User: The target is the alkaline phosphatase synthesis transcriptional regulatory protein SphR from Clostridium sp. C105KSO13, possibly just one domain: MQKKITMIPAKTTPVLFFHGLVILTHHRQVLRNDMEISLSCSEFDILLYLAQQPGQVFTKTQLFQHLYQDELAVDIDNLIYCLIRSLRKKMEPDPRHPRYIHTVRGVGYKFEALSGK

The starting minibinder is: SREAQRKFREVVRNLRRILRELERAVREARRTSKRERERIAKRLLEAIRRQLGIAARYSDGLSLEQIRKIARVANRAEDVLEALLRAQ

Predicted starting complex, target first:
Amino acid sequence: MQKKITMIPAKTTPVLFFHGLVILTHHRQVLRNDMEISLSCSEFDILLYLAQQPGQVFTKTQLFQHLYQDELAVDIDNLIYCLIRSLRKKMEPDPRHPRYIHTVRGVGYKFEALSGK
Amino acid sequence: SREAQRKFREVVRNLRRILRELERAVREARRTSKRERERIAKRLLEAIRRQLGIAARYSDGLSLEQIRKIARVANRAEDVLEALLRAQ
């Protein structure tokens, strides 16, 4: 499946500020507190996609389609699960109790915008 | 740009003022009802978000160190805000 090219004017914010996390969209950099963390291209892309729509739940299929544009893979659920697990390990203060990337059981994943969840 | 640098200074100044208001609210927390503390926290969180929105809009004109400074002050303010909400 080809990704549609849609020209949406000036909606991408160059920096996303969250409590304890800064995403530098144009530099493709992530700071946890004041320290840069290293993410793979896929890890950064999934983080950014989630963080641009705080509170919105995305299914594993939606996340896969965003990342790869291919409509077929052998095990989309496992691929996305492993990617989210790796991402959490790198950017969550405690991956077992995520602050930013939350699982919505039976549905998918979302990013929380607010501190103190 | 000249406007981005002006906005940087304004954002940092305003975040520091918000931080001082939050610190005062924490010091007065034993004399303040939970409902009032929640009202203060909501108002000041909205003020923090407004300042971060300005910073984000002008961020292409800011250095990485300026962005880090904004983030440090904002994070400190949000830490104190959480302390206010946890006060007895």
């Amino acid at each position: 499946m080809q990704k549609k090219i849609t020209m949406i004017p000036a909606k991408t914010t160059p920096v996303l500020f969250f409590h304890g996390l800064v995403i530098l969209t144009h530099h493709r950099q992530v700071l946890r507190n004041d320290m840069e963390i290293s993410l793979s291209c896929s890890e950064f892309d999934i983080l950014l996609y989630l963080a641009q729509q705080p509170g919105q739940v995305f299914t594993k299929t939606q996340l896969f389609q965003h990342l790869y544009q291919d409509e077929l893979a052998v095990d989309i659920d496992n691929l996305i699960y492993c990617l989210i697990r790796s991402l959490r390990k790198k950017m969550e203060p405690d991956p077992r109790h995520p602050r930013y990337i939350h699982t919505v059981r039976g549905v998918g994943y979302k990013f929380e915008a607010l501190s103190g969840k | 740009s000249r406007e981005a640098q002006r906005k940087f200074r304004e954002v940092v100044r305003n975040l520091r003022r918000i931080l001082r208001e939050l610190e005062r609210a924490v010091r007065e927390a034993r004399r303040t009802s939970k409902r009032e503390r929640e009202r203060i926290a909501k108002r000041l969180l909205e003020a923090i978000r407004r300042q971060l929105g300005i910073a984000a809009r002008y961020s292409d004109g800011l250095s990485l160190e300026q962005i880090r400074k904004i983030a440090r002050v904002a994070n400190r303010a949000e830490d104190v805000l959480e302390a206010l909400l946890r006060a007895q």

Advisor: All structures and binding effects here are computed, not measured.

User: Does swapping the binder's aspartate 60 to serine, isoleucine 70 to leucine and asparagine 75 to serine weaken binding?

Advisor: Yes, predicted binding falls sharply. The binder's loop residue Asp60 hydrogen-bonds to target His26, while in helix 3, Ile70 meets target Phe17 and Asn75 bonds to target Gly20's backbone. The variant cannot be placed reliably, leaving the cause unclear.

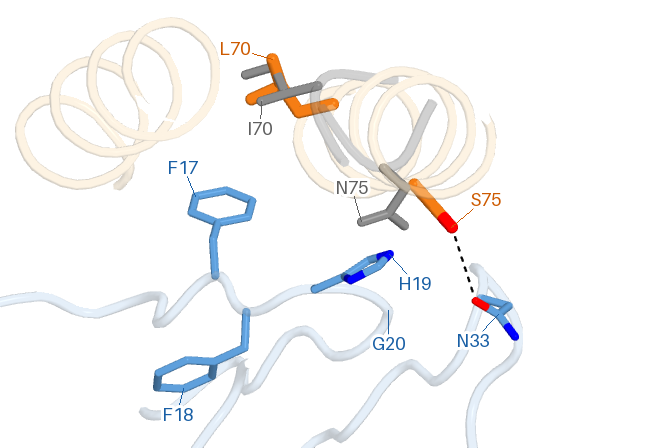
Asparagine 75 to serine and isoleucine 70 to leucine near target Phe17 and Gly20, with old side chains gray, new ones orange and target residues blue. These views use one predicted model apiece and draw its polar contacts as dashes; some don't hold up in repeat predictions, and the text doesn't count them.

User: Do leucine 52 to glutamate, glutamate 78 to aspartate and aspartate 79 to alanine compromise binding relative to the template, the best design so far?

Advisor: Yes, severely, in the prediction, and the placement is uncertain. Glu52 may bring charge to where helix 2 covers target Phe17, and alanine cannot make Asp79's hydrogen bond to target His19.

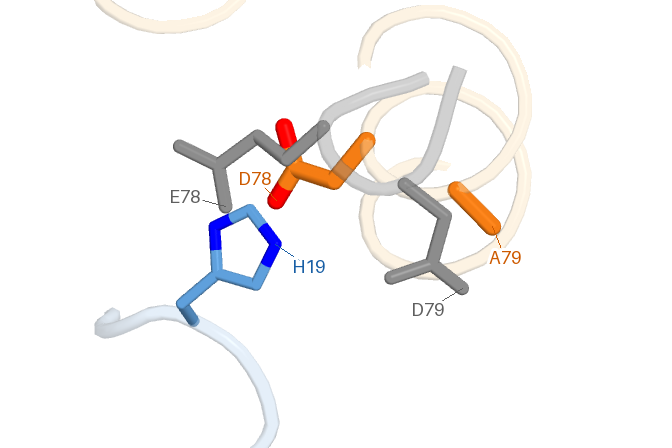
Glutamate 78 to aspartate and aspartate 79 to alanine near target His19.

User: What is the net effect of arginine 49 to asparagine, arginine 68 to valine and asparagine 75 to arginine?

Advisor: A large predicted loss. Position 49, in helix 2, leaves target Leu114, and Val68, in helix 3, gives up a salt bridge to target Asp34. Arg75 pairs with that aspartate instead, but the bond to target Gly20 disappears.

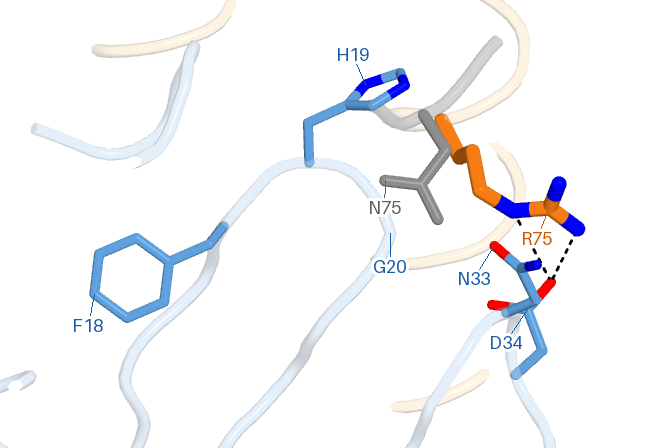
Asparagine 75 to arginine near target Asn33 and Asp34.

User: Do arginine 49 to asparagine, arginine 68 to glutamine, alanine 71 to aspartate and asparagine 75 to arginine weaken binding?

Advisor: Yes, the predicted drop is steep. Gln68 trades the salt bridge for a hydrogen bond to target Asp34's backbone. Arg75 again pairs with Asp34, but Asp71, in helix 3, brings a like charge close, probably causing repulsion.

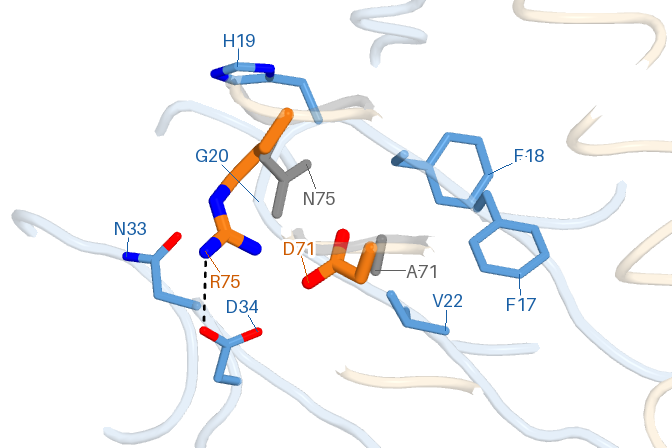
Asparagine 75 to arginine and alanine 71 to aspartate near target Val22 and Asp34.

User: Do alanine 71 to proline, glutamate 78 to tryptophan and glutamate 82 to glutamine compromise binding?

Advisor: Yes, modelled binding declines. Pro71 and Trp78 add contact, but neutral Gln82 loses a salt bridge to target Arg99 and a hydrogen bond to target His19. Proline may also strain helix 3.

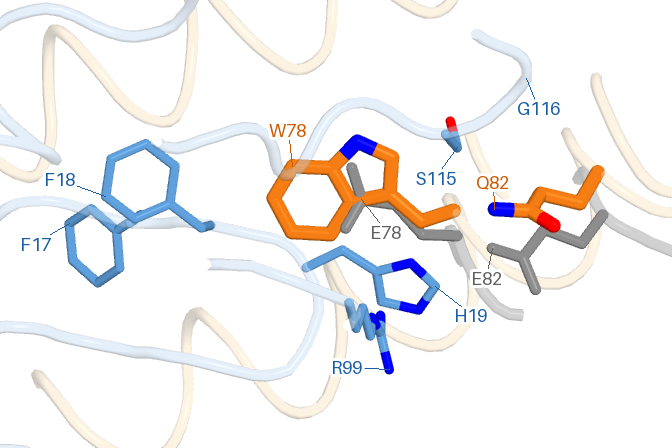
Glutamate 82 to glutamine and glutamate 78 to tryptophan near target His19 and Arg99.

User: What is the net effect of glutamate 23 to glutamine, asparagine 75 to threonine and glutamate 78 to phenylalanine?

Advisor: A predicted gain, so this becomes the template. Glu78 lies against target His19, whereas Phe78 also reaches target Leu114 and Ser115, plausibly burying more nonpolar surface. Thr75 only grazes the target, and Gln23, in helix 1, makes no lasting contact. No swap is tested alone.

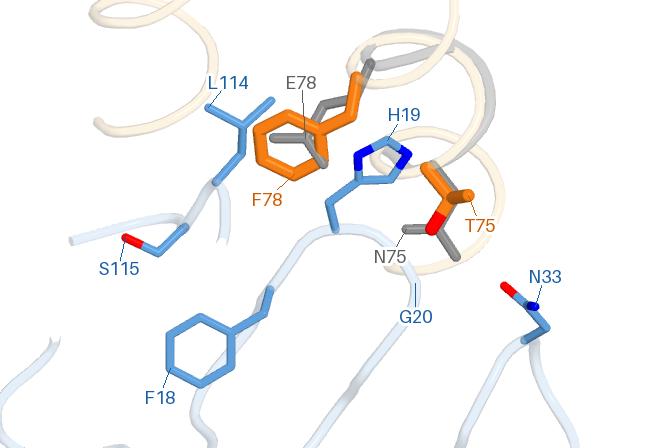
Glutamate 78 to phenylalanine and asparagine 75 to threonine near target His19, Leu114 and Ser115.

User: Do arginine 49 to glutamate, alanine 56 to serine, serine 59 to alanine and aspartate 60 to glutamate weaken binding?

Advisor: No, predicted binding looks about the same, and the template stays. Position 49 shifts from target Gly116 to Lys117, Ser56 bonds to target Val15's backbone, and loop residues 59 and 60 rest against target Pro14. These positions seem adaptable.

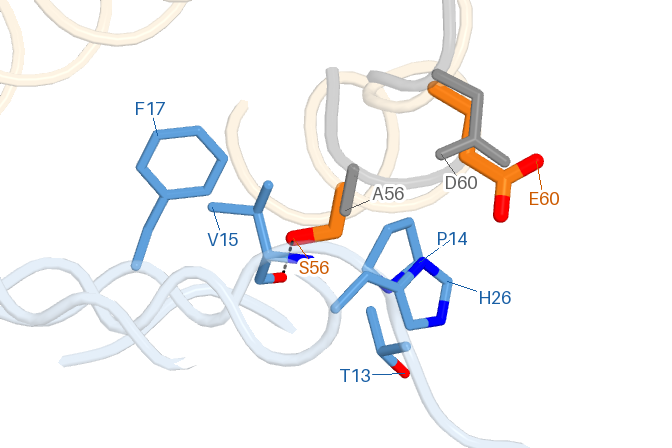
Alanine 56 to serine and aspartate 60 to glutamate near target Pro14 and Val15.

User: Do arginine 49 to leucine, aspartate 60 to glutamate, leucine 64 to serine and phenylalanine 78 to tyrosine compromise binding?

Advisor: Yes, the computed loss is large. Glu60 gains a hydrogen bond to target His26, but Leu49 and Ser64 lose touch. Tyr78 keeps target His19 while leaving Leu114 and Ser115, perhaps because its hydroxyl fits poorly.

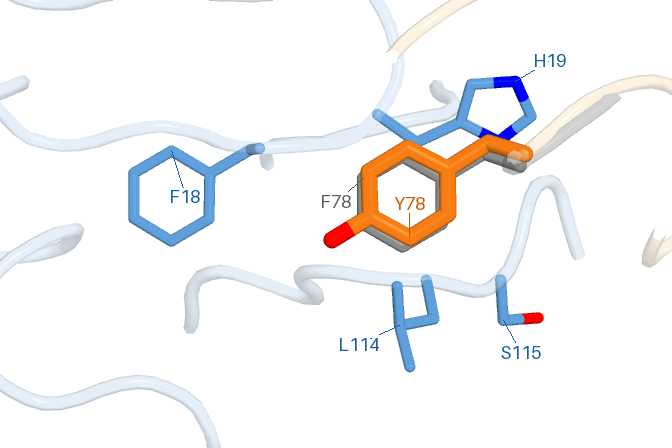
Phenylalanine 78 to tyrosine near target His19, Leu114 and Ser115.

User: What is the net effect of alanine 71 to phenylalanine, arginine 72 to lysine and phenylalanine 78 to glutamine?

Advisor: A predicted loss. Bulky Phe71 exchanges target Phe17 for a patch around Val22 and Leu31, yet the binder's salt bridges to target Asp34, from positions 68 and 72, vanish. Gln78 retains only target His19.

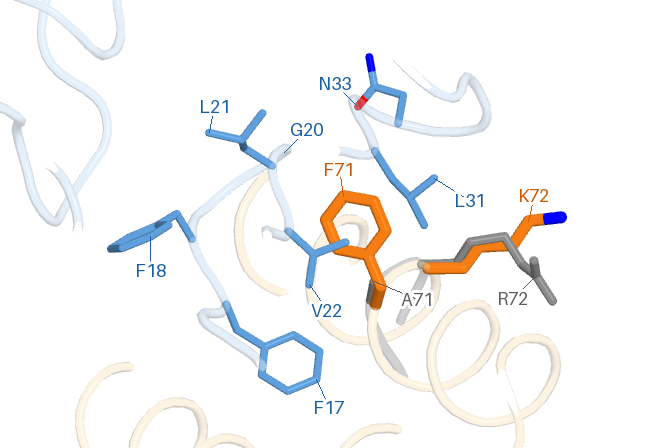
Alanine 71 to phenylalanine and arginine 72 to lysine near target Phe17, Val22 and Leu31.

User: Do serine 59 to asparagine, arginine 72 to phenylalanine and glutamate 82 to lysine weaken binding?

Advisor: Yes, greatly, by prediction, with no dependable bound structure. Phe72 cannot pair with target Asp34, and Lys82 would probably repel target Arg99.

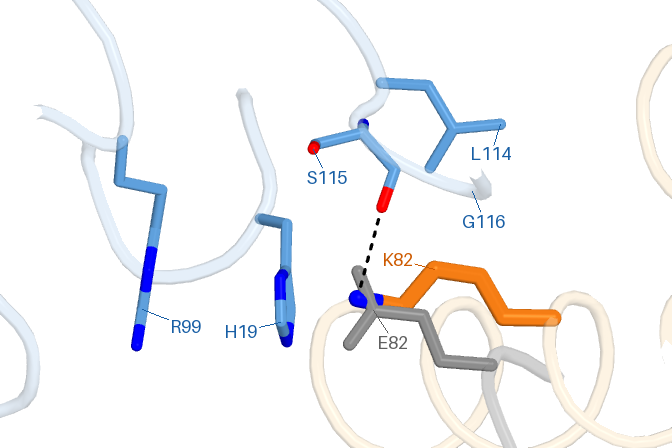
Glutamate 82 to lysine near target His19 and Arg99.

User: Do leucine 52 to histidine, glycine 53 to aspartate and arginine 72 to glycine compromise binding?

Advisor: Yes, modelled binding suffers badly. His52 keeps target Phe17, but both helix 2 positions leave target Gly116. With Gly72, the salt bridges to target Asp34 go again.

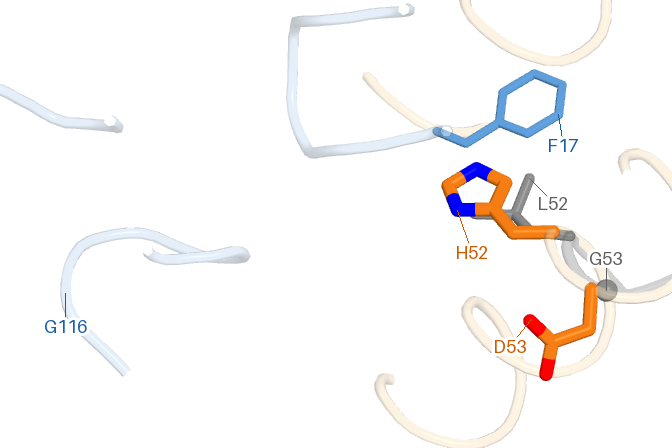
Leucine 52 to histidine and glycine 53 to aspartate near target Phe17 and Gly116.

User: What is the net effect of alanine 55 to glycine, aspartate 60 to glutamate, alanine 71 to glycine and alanine 74 to glycine?

Advisor: A predicted gain, making this the template. Positions 55 and 71 loosen their contact with target Phe17, but Ala56 settles against it and Thr75 hydrogen-bonds to target Gly20's backbone. Removing methyl groups may let helices 2 and 3 sit closer to the target. Glu60 keeps target Pro14, and Gly74 makes no persistent contact.

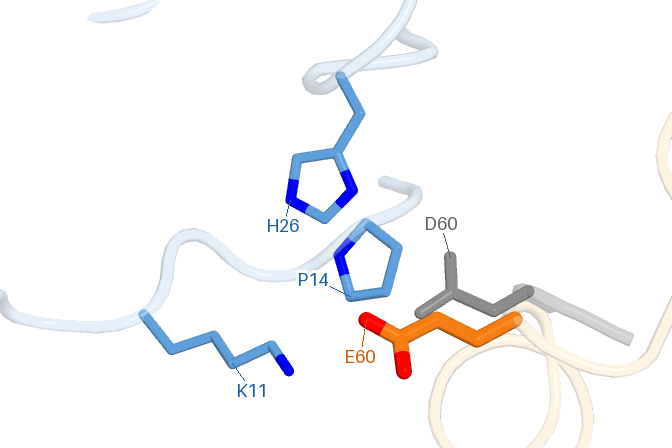
Aspartate 60 to glutamate near target Pro14 and His26.

User: Do arginine 49 to lysine, alanine 56 to arginine and serine 59 to alanine weaken binding?

Advisor: No, predicted binding is essentially unchanged, so the template stands. Arg56 keeps target Phe17 and adds Thr13, Ala59 shifts from target Val15 to Pro14, and Lys49 brushes target Lys117. Small gains and losses may cancel.

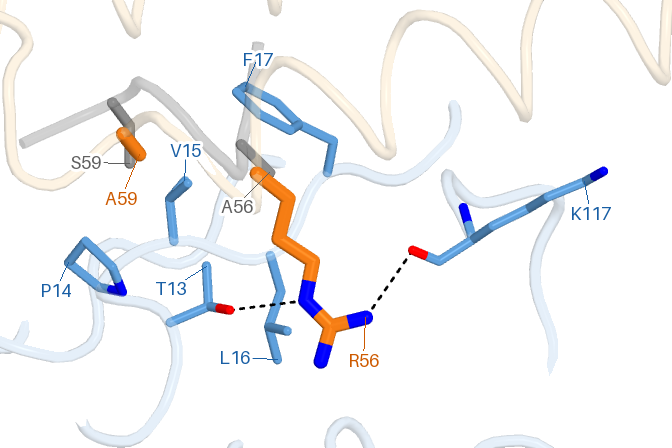
Alanine 56 to arginine and serine 59 to alanine near target Thr13, Pro14 and Phe17.

User: Do glycine 53 to alanine, glutamate 60 to valine and aspartate 79 to leucine compromise binding?

Advisor: Yes, heavily, in the prediction. Ala53 loses a backbone hydrogen bond to target Gly116, an approach that may need glycine's small size. Leu79 touches target His19 but cannot hydrogen-bond to it. Val60 keeps target Pro14.

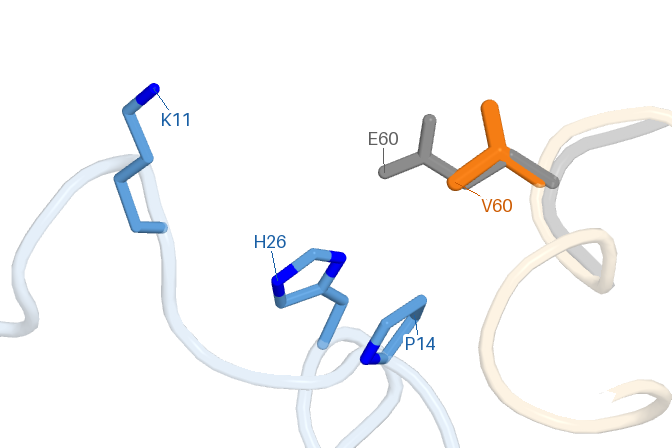
Glutamate 60 to valine near target Pro14 and His26.

User: What is the net effect of leucine 52 to isoleucine, alanine 56 to valine, arginine 72 to tyrosine and glutamate 82 to tryptophan?

Advisor: A large predicted loss, with the binding geometry unresolved. The aromatics remove charges that pair with target Asp34 and Arg99, and beta-branched side chains may suit helix 2 poorly beside target Phe17.

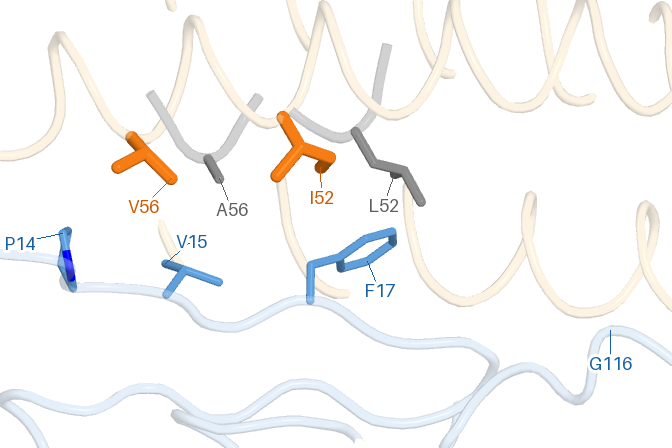
Alanine 56 to valine and leucine 52 to isoleucine near target Phe17.

User: Do leucine 52 to tyrosine, isoleucine 67 to valine and arginine 68 to isoleucine weaken binding?

Advisor: Yes, computed binding drops sharply. Tyr52 loses target Gly116, and shorter Val67, in helix 3, no longer reaches target Leu24. Ile68 still touches target Asp34, without arginine's salt bridge or hydrogen bond.

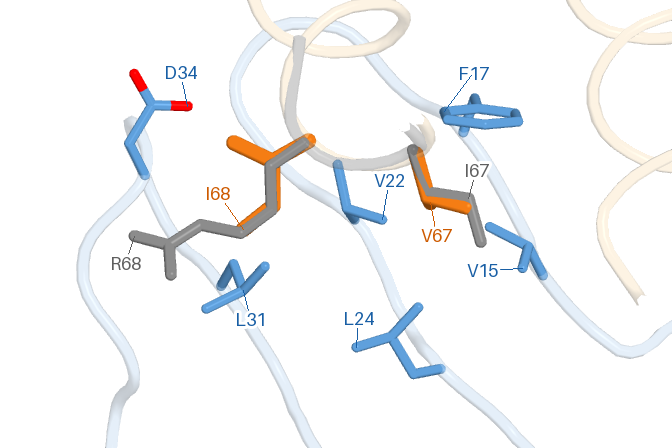
Isoleucine 67 to valine and arginine 68 to isoleucine near target Leu24 and Asp34.

User: Which design comes out best?

Advisor: The template carrying Gln23, Gly55, Glu60, Gly71, Gly74, Thr75 and Phe78 is predicted to bind best: SREAQRKFREVVRNLRRILRELQRAVREARRTSKRERERIAKRLLEAIRRQLGIGARYSEGLSLEQIRKIGRVGTRAFDVLEALLRAQ

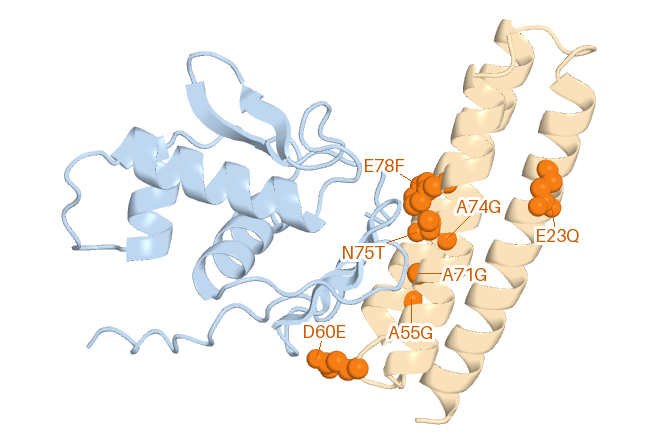
The final complex, with the target pale blue, the binder pale orange and side chains differing from the start as orange spheres.

User: What does this target want from a binder?

Advisor: The predictions favor nonpolar Leu52, Ile67 and Ile70 around target Phe17, and Phe78 spanning target His19, Leu114 and Ser115. They favor Arg68 and Arg72 against target Asp34, Glu82 against target Arg99, and hydrogen bonds from Asp79 to target His19 and Thr75 to target Gly20. Glycine appears to suit binder positions 53 and 71, while 49, 56 and 59 tolerate some variety.

They argue against breaking those charge pairs, adding bulk or negative charge at 71, and replacing Leu52 or Phe78, even with similar residues. Because the swaps come in groups, each preference remains an inference.